User: The target is trafficking protein particle complex subunit 5 from Dictyostelium discoideum. Which site does this minibinder occupy?

Target: MSKAPVNIVDRPLSKGKGEINISSFAFLFSEMIQYCQDRIKAGHELEKKLSDMGYSIGPRLLELLCVREKNSKRETKLLGILSFIHTTVWKSLFGKPADSLEKSTEADDEYMISDNNMVVNKFISLPKHLSSLNCAAFVAGIIEGILCSAEFPARVTAHNVAVEGKRFPKTVILIKFNPEVIERNA

Starting binder: NDVDAFGLAVDAEVDDFQAEVEAVEDDAFADIRVEFLLFRELYDAFRDFVDEQRDDDEARFEGYQILRRSVRFARRNIRREVRERRQ

The two are predicted to dock like this:
Amino acid sequence: MSKAPVNIVDRPLSKGKGEINISSFAFLFSEMIQYCQDRIKAGHELEKKLSDMGYSIGPRLLELLCVREKNSKRETKLLGILSFIHTTVWKSLFGKPADSLEKSTEADDEYMISDNNMVVNKFISLPKHLSSLNCAAFVAGIIEGILCSAEFPARVTAHNVAVEGKRFPKTVILIKFNPEVIERNA
Amino acid sequence: NDVDAFGLAVDAEVDDFQAEVEAVEDDAFADIRVEFLLFRELYDAFRDFVDEQRDDDEARFEGYQILRRSVRFARRNIRREVRERRQ
């Protein structure tokens, strides 16, 4: 009788190796959203506040990730910092790299990072009145804070795109760099 | 006043929790330290928003209560994670 090989692919994955447990963060985030929503009536104001909070977190997260990765090499190229966000930042926050990093075909100063199933849309069981809230604005704020702190100033926005047959939308993070960043990189 | 004192007491709780996390120095727990620091950055950002409710003592009190619950939840989680890894 031949011994069947152990299928290493079928073993349970190690929990939390290289991945942050975000349950405590998600709990506070959910409570914060409800608190802010009760005190900010306009949806655009709430999304701006979320973006502002993310913006304040971005530089600190960049610092933490550089120390954790034991990599102090400063990114000096635009594609280098975008690759860092696409892979390292995403892995730390969401446990995997983003699904794509694309350059706009219509504007030379725009890039897009996409996530087909962004976890911030799943942090909480969404009540009906929160279903239209774009929580990805918080992530866009974090990315904008990282970029500005790394001396690649940009405006960053988040856009949810409904996908047929999917429970959760695709999130597109649109990054529009300031002209001086594009000129420097040329 | 009493709401201000409560907010400071909640800040003392998160500072004490931070000291507890920082005492876990083993590199095998580096992800727990990052987990806490990400939580702490959100705590600080939300704390600032709560303070923006300046003259609304009820709103500030509610915000501080949320922060305290969140700190205690996070503290239980991290203590459990450390304990499980040491077994």

Expert: Binder helices 2 and 3 cover a mostly helical patch that includes target F25, L28, M32 and Y35, bordered by charged residues. Every structure and outcome here is a computational prediction, not a laboratory measurement. Each trial is compared with the reference, the best design so far.

User: What do L38N and L42W do in helix 2?

Expert: Predicted affinity is lower. Binder N38 trades leucine's contacts with target F25 and L93 for hydrogen bonding to S92. Binder W42 keeps target F25 but leaves L28, F29 and M32, and the binder shifts. Lost hydrophobic packing is a likely cause.

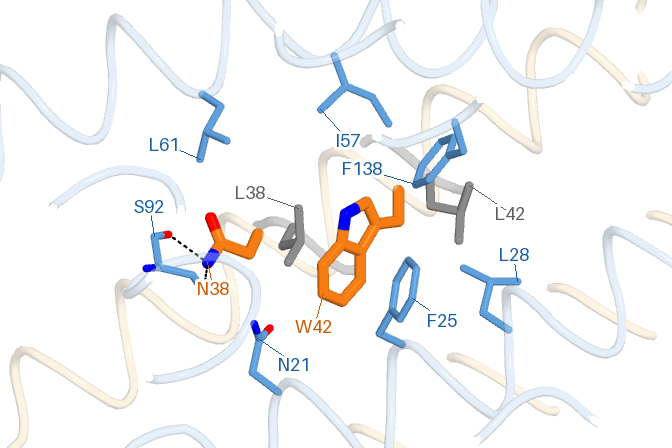
L42W and L38N near target F25, L28 and S92, with old side chains gray, new ones orange and target residues blue. In every panel, a dashed line is a polar contact in that particular model; the discussion ignores those that don't recur across predictions.

User: And F49Y with Q53L, further along that helix?

Expert: Predicted affinity is probably lower. Binder Y49 retains target Y35 and C36 but loses I40 and K49, while binder position 53 still meets target Y35. The salt bridge from binder E41 to target R60 also disappears.

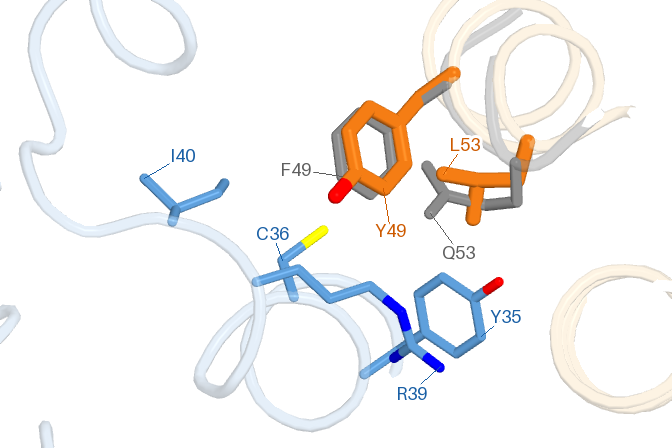
F49Y and Q53L near target Y35, C36 and I40, with the old binder overlaid on the new pose.

User: What about E35V in helix 2 and S70Y in helix 3?

Expert: They lower predicted affinity. Binder position 35 moves from target N21 to I20 and F25. Where serine touched target F27 and L28, tyrosine meets F25, L28 and M32. The binder repositions, perhaps to accommodate the ring.

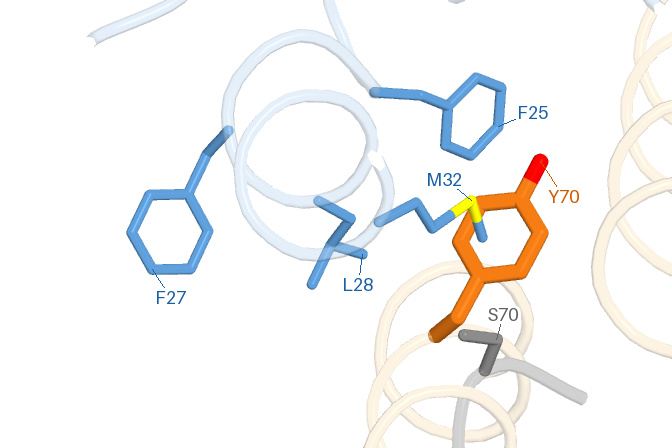
S70Y beside target F25, F27, L28 and M32.

User: How do F73R and E81Q fare in helix 3?

Expert: Predicted affinity is about the same. Binder R73 loses target S24 but stays against F27, where arginine's long chain may substitute for the ring. Binder Q81 touches target N21 without the former hydrogen bond.

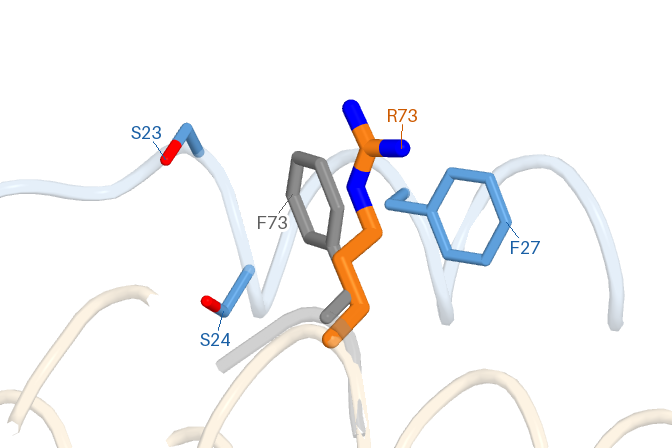
F73R beside target S23, S24 and F27.

User: What happens with F46I and G63L?

Expert: This trial gives lower predicted affinity. Binder I46 keeps target L28 and M32 but loses Y35. From helix 3, binder L63 reaches target M32 and Y35, where glycine only grazed Y35. Binder L42 loses target M32, so the added bulk may disturb nearby packing.

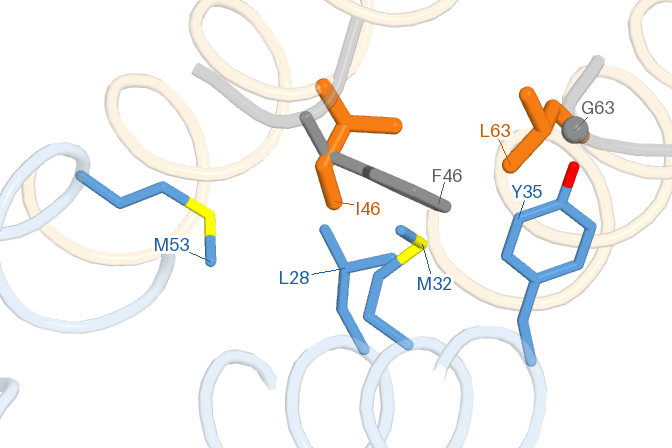
F46I and G63L around target L28, M32 and Y35.

User: And E35L with S70W?

Expert: Predicted affinity drops. Binder L35 adds target I20 and F25 to N21, while binder W70 exchanges target F27 for M32. The binder moves, and its F39 leaves target S24 and L28. As with tyrosine, crowding at position 70 is plausible, though both trials also change position 35.

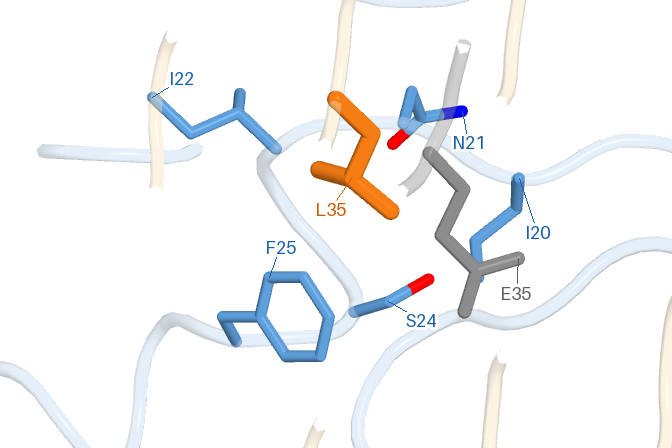
E35L near target I20, N21 and F25.

User: What comes of E35N, F39V, A59D and E62Q together?

Expert: Predicted affinity hardly changes. Binder N35 adds hydrogen bonds to the target backbone at I20 and N21, and binder V39 swaps target L28 for F25. The salt bridge to target R39 passes from binder position 62 to D59, so gains may offset losses.

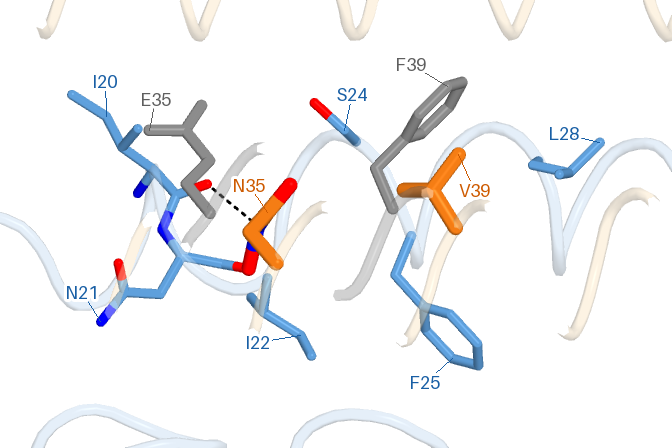
E35N and F39V near target I20, N21, S24 and F25.

User: How about L37D and A45V in helix 2?

Expert: Predicted affinity is higher, and this becomes the reference. Binder L37 brushed target L64, whereas D37 brushes target R60, whose positive charge may suit it. Binder V45 meets target M53 as alanine did, with more nonpolar surface to offer. Binder D31 also gains a salt bridge to target R68. Neither mutation can be credited alone.

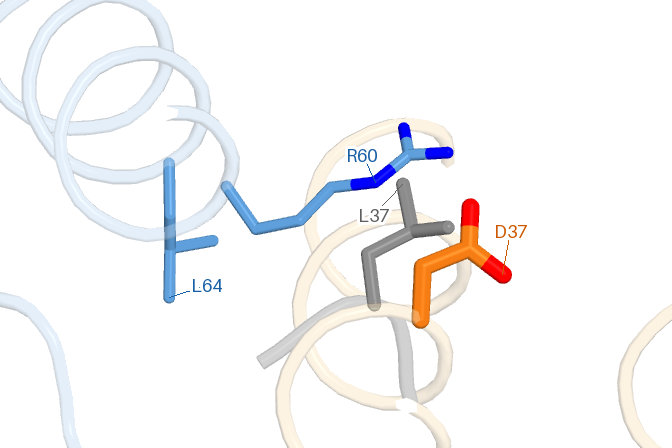
L37D beside target R60 and L64.

User: What do V34H and E62W do?

Expert: They leave predicted affinity roughly level. Binder position 34 moves from target E63 and L64 to R68, which loses its salt bridges to binder D31 and E35. Binder W62 keeps target Y35 and adds D38, but gives up the bridge to R39. The contacts don't explain why these losses cost so little.

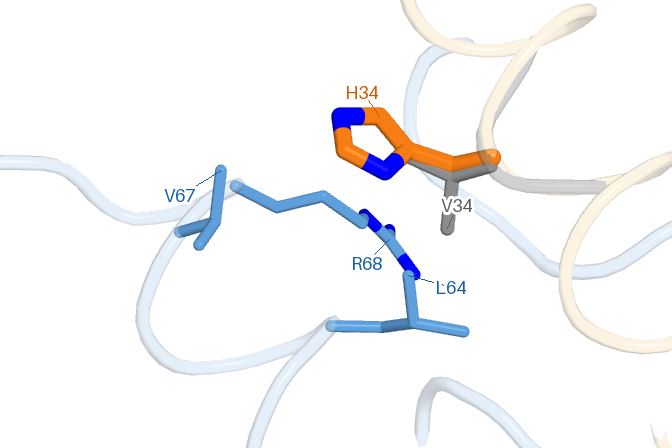
V34H near target L64, V67 and R68, with the old binder overlaid on the new pose.

User: And L38W, Q53Y, L67V and S70Q?

Expert: Predicted affinity is lower. Binder W38 keeps target F25 and L61 and reaches further, to S92, L93 and I142. Binder Y53 moves from target Y35 to R39, binder V67 loses a glancing contact with target L28, and binder Q70 adds a hydrogen bond to target E31. The binder settles differently, suggesting that the larger side chains gain contacts at the expense of overall fit.

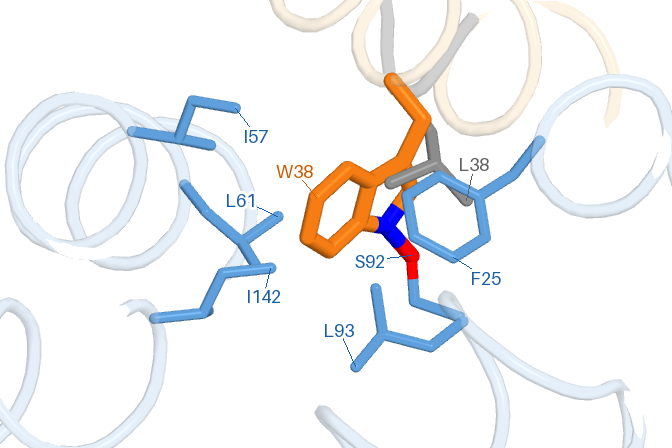
L38W among target F25, L61, S92 and I142, with the old binder overlaid on the new pose.

User: What about V34F and I66V?

Expert: Predicted affinity rises, and both mutations join the reference. Early in helix 2, binder F34 leaves target E63, keeps L64 and adds I20, L65 and R68. The ring plausibly covers this largely nonpolar patch better than valine or histidine. Binder V66 keeps target E31 but loses Y35, while binder R69 regains its bridge to target E31. The mutations' effects aren't separated.

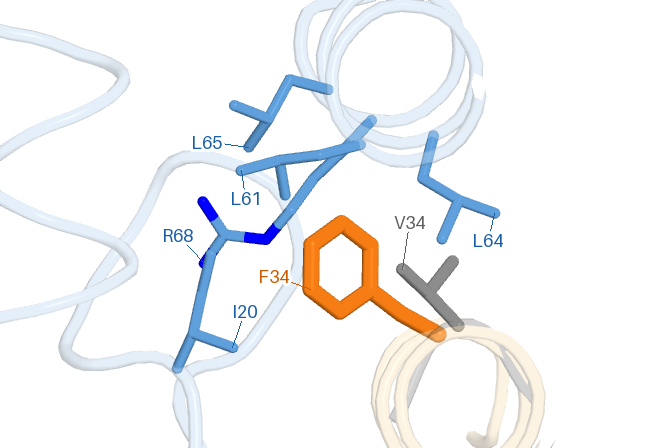
V34F near target I20, L64, L65 and R68, with the old binder overlaid on the new pose.

User: How do D31Y and A59E compare?

Expert: Predicted affinity is essentially unchanged, so the reference stays. Binder Y31 trades the salt bridge with target R68 for contact with V6 and R11. Binder E59 keeps its backbone hydrogen bond to target Y35 and adds a bridge to R39, possibly compensating.

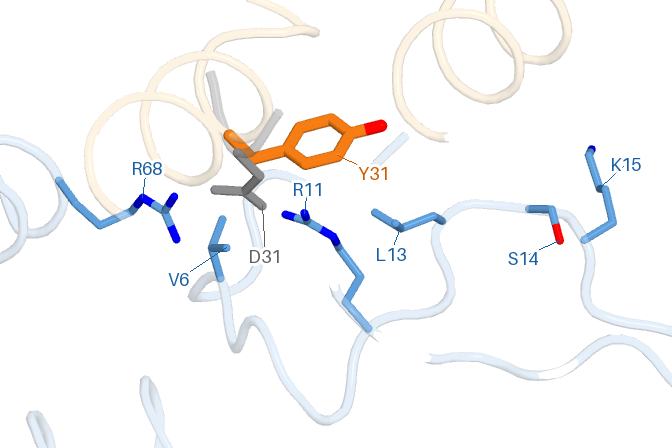
D31Y with target V6, R11 and R68.

User: What follows from V14L, F49Y, S70G and E81Q?

Expert: Predicted affinity is slightly higher, and all four carry forward. Binder position 14, in helix 1, has no lasting target contact either way. Binder Y49 keeps phenylalanine's partners, this time including target I40 and K49. Binder G70 only skims target F27 and L28, and binder Q81 touches target N21 instead of hydrogen bonding. Binder E35 gains a hydrogen bond to the backbone of target S23, but the source of the small gain is unclear.

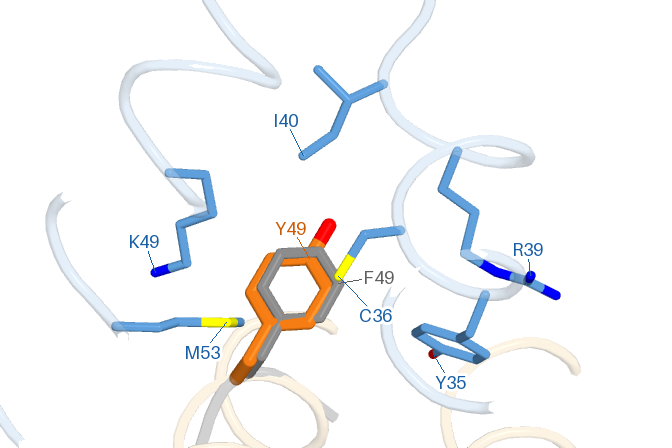
F49Y among target Y35, C36, I40, K49 and M53.

User: And F39L, E41W, G63F and F73I?

Expert: Predicted affinity is far lower. Binder L39 loses target S24 and scarcely reaches L28. Binder W41 adds target S56 but removes a negative charge beside R60. Binder F63 presses against target M32 and Y35, while binder I73 retains target S24 and F27. The binder shifts, pulling its F34 off target L65 and R68, perhaps because the new rings need too much room.

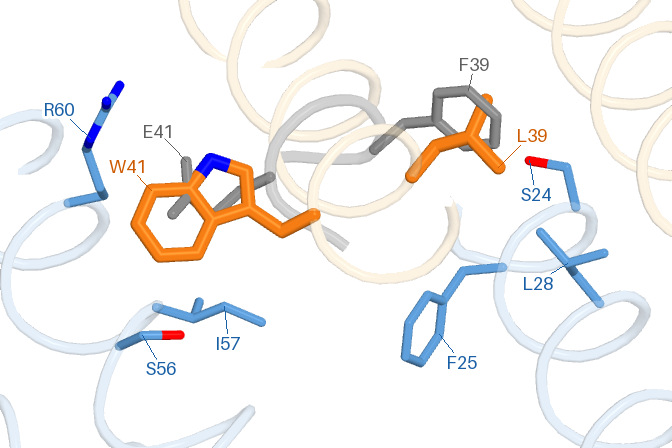
E41W and F39L near target S24, L28, I57 and R60.

User: Which design ranks highest overall?

Expert: The one carrying V14L, V34F, L37D, A45V, F49Y, I66V, S70G and E81Q. Its predicted affinity is far higher than the start's, and its interface is confidently modelled.

Final binder: NDVDAFGLAVDAELDDFQAEVEAVEDDAFADIRFEFDLFRELYDVFRDYVDEQRDDDEARFEGYQVLRRGVRFARRNIRRQVRERRQ

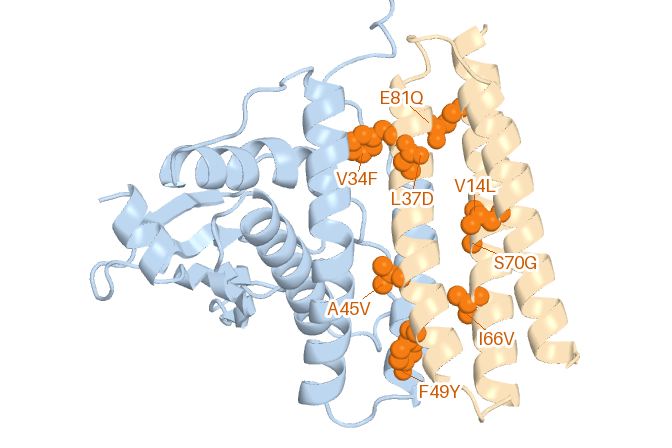
The final complex, with the target pale blue, the binder pale orange and side chains that differ from the start as orange spheres.

User: What does this target want from a binder?

Expert: The predictions favor a hydrophobic face along binder helix 2. It has an aromatic ring at 34 against target L64 and L65, leucines at 38 and 42 around target F25, phenylalanine at 39 by target L28, valine at 45 on target M53, and aromatics at 46 and 49 around target Y35.

At the rim, binder D31, D37, E52, E62 and R69 pair with target R68, R60, K49, R39 and E31 respectively, though the bridges from 31 and 62 appear replaceable.

On binder helix 3, the predictions favor keeping 63 and 70 small. Every trial enlarging either has lower predicted affinity, as does every trial replacing L38 or L42. Those mutations always come with others, but they are the clearest ones to avoid.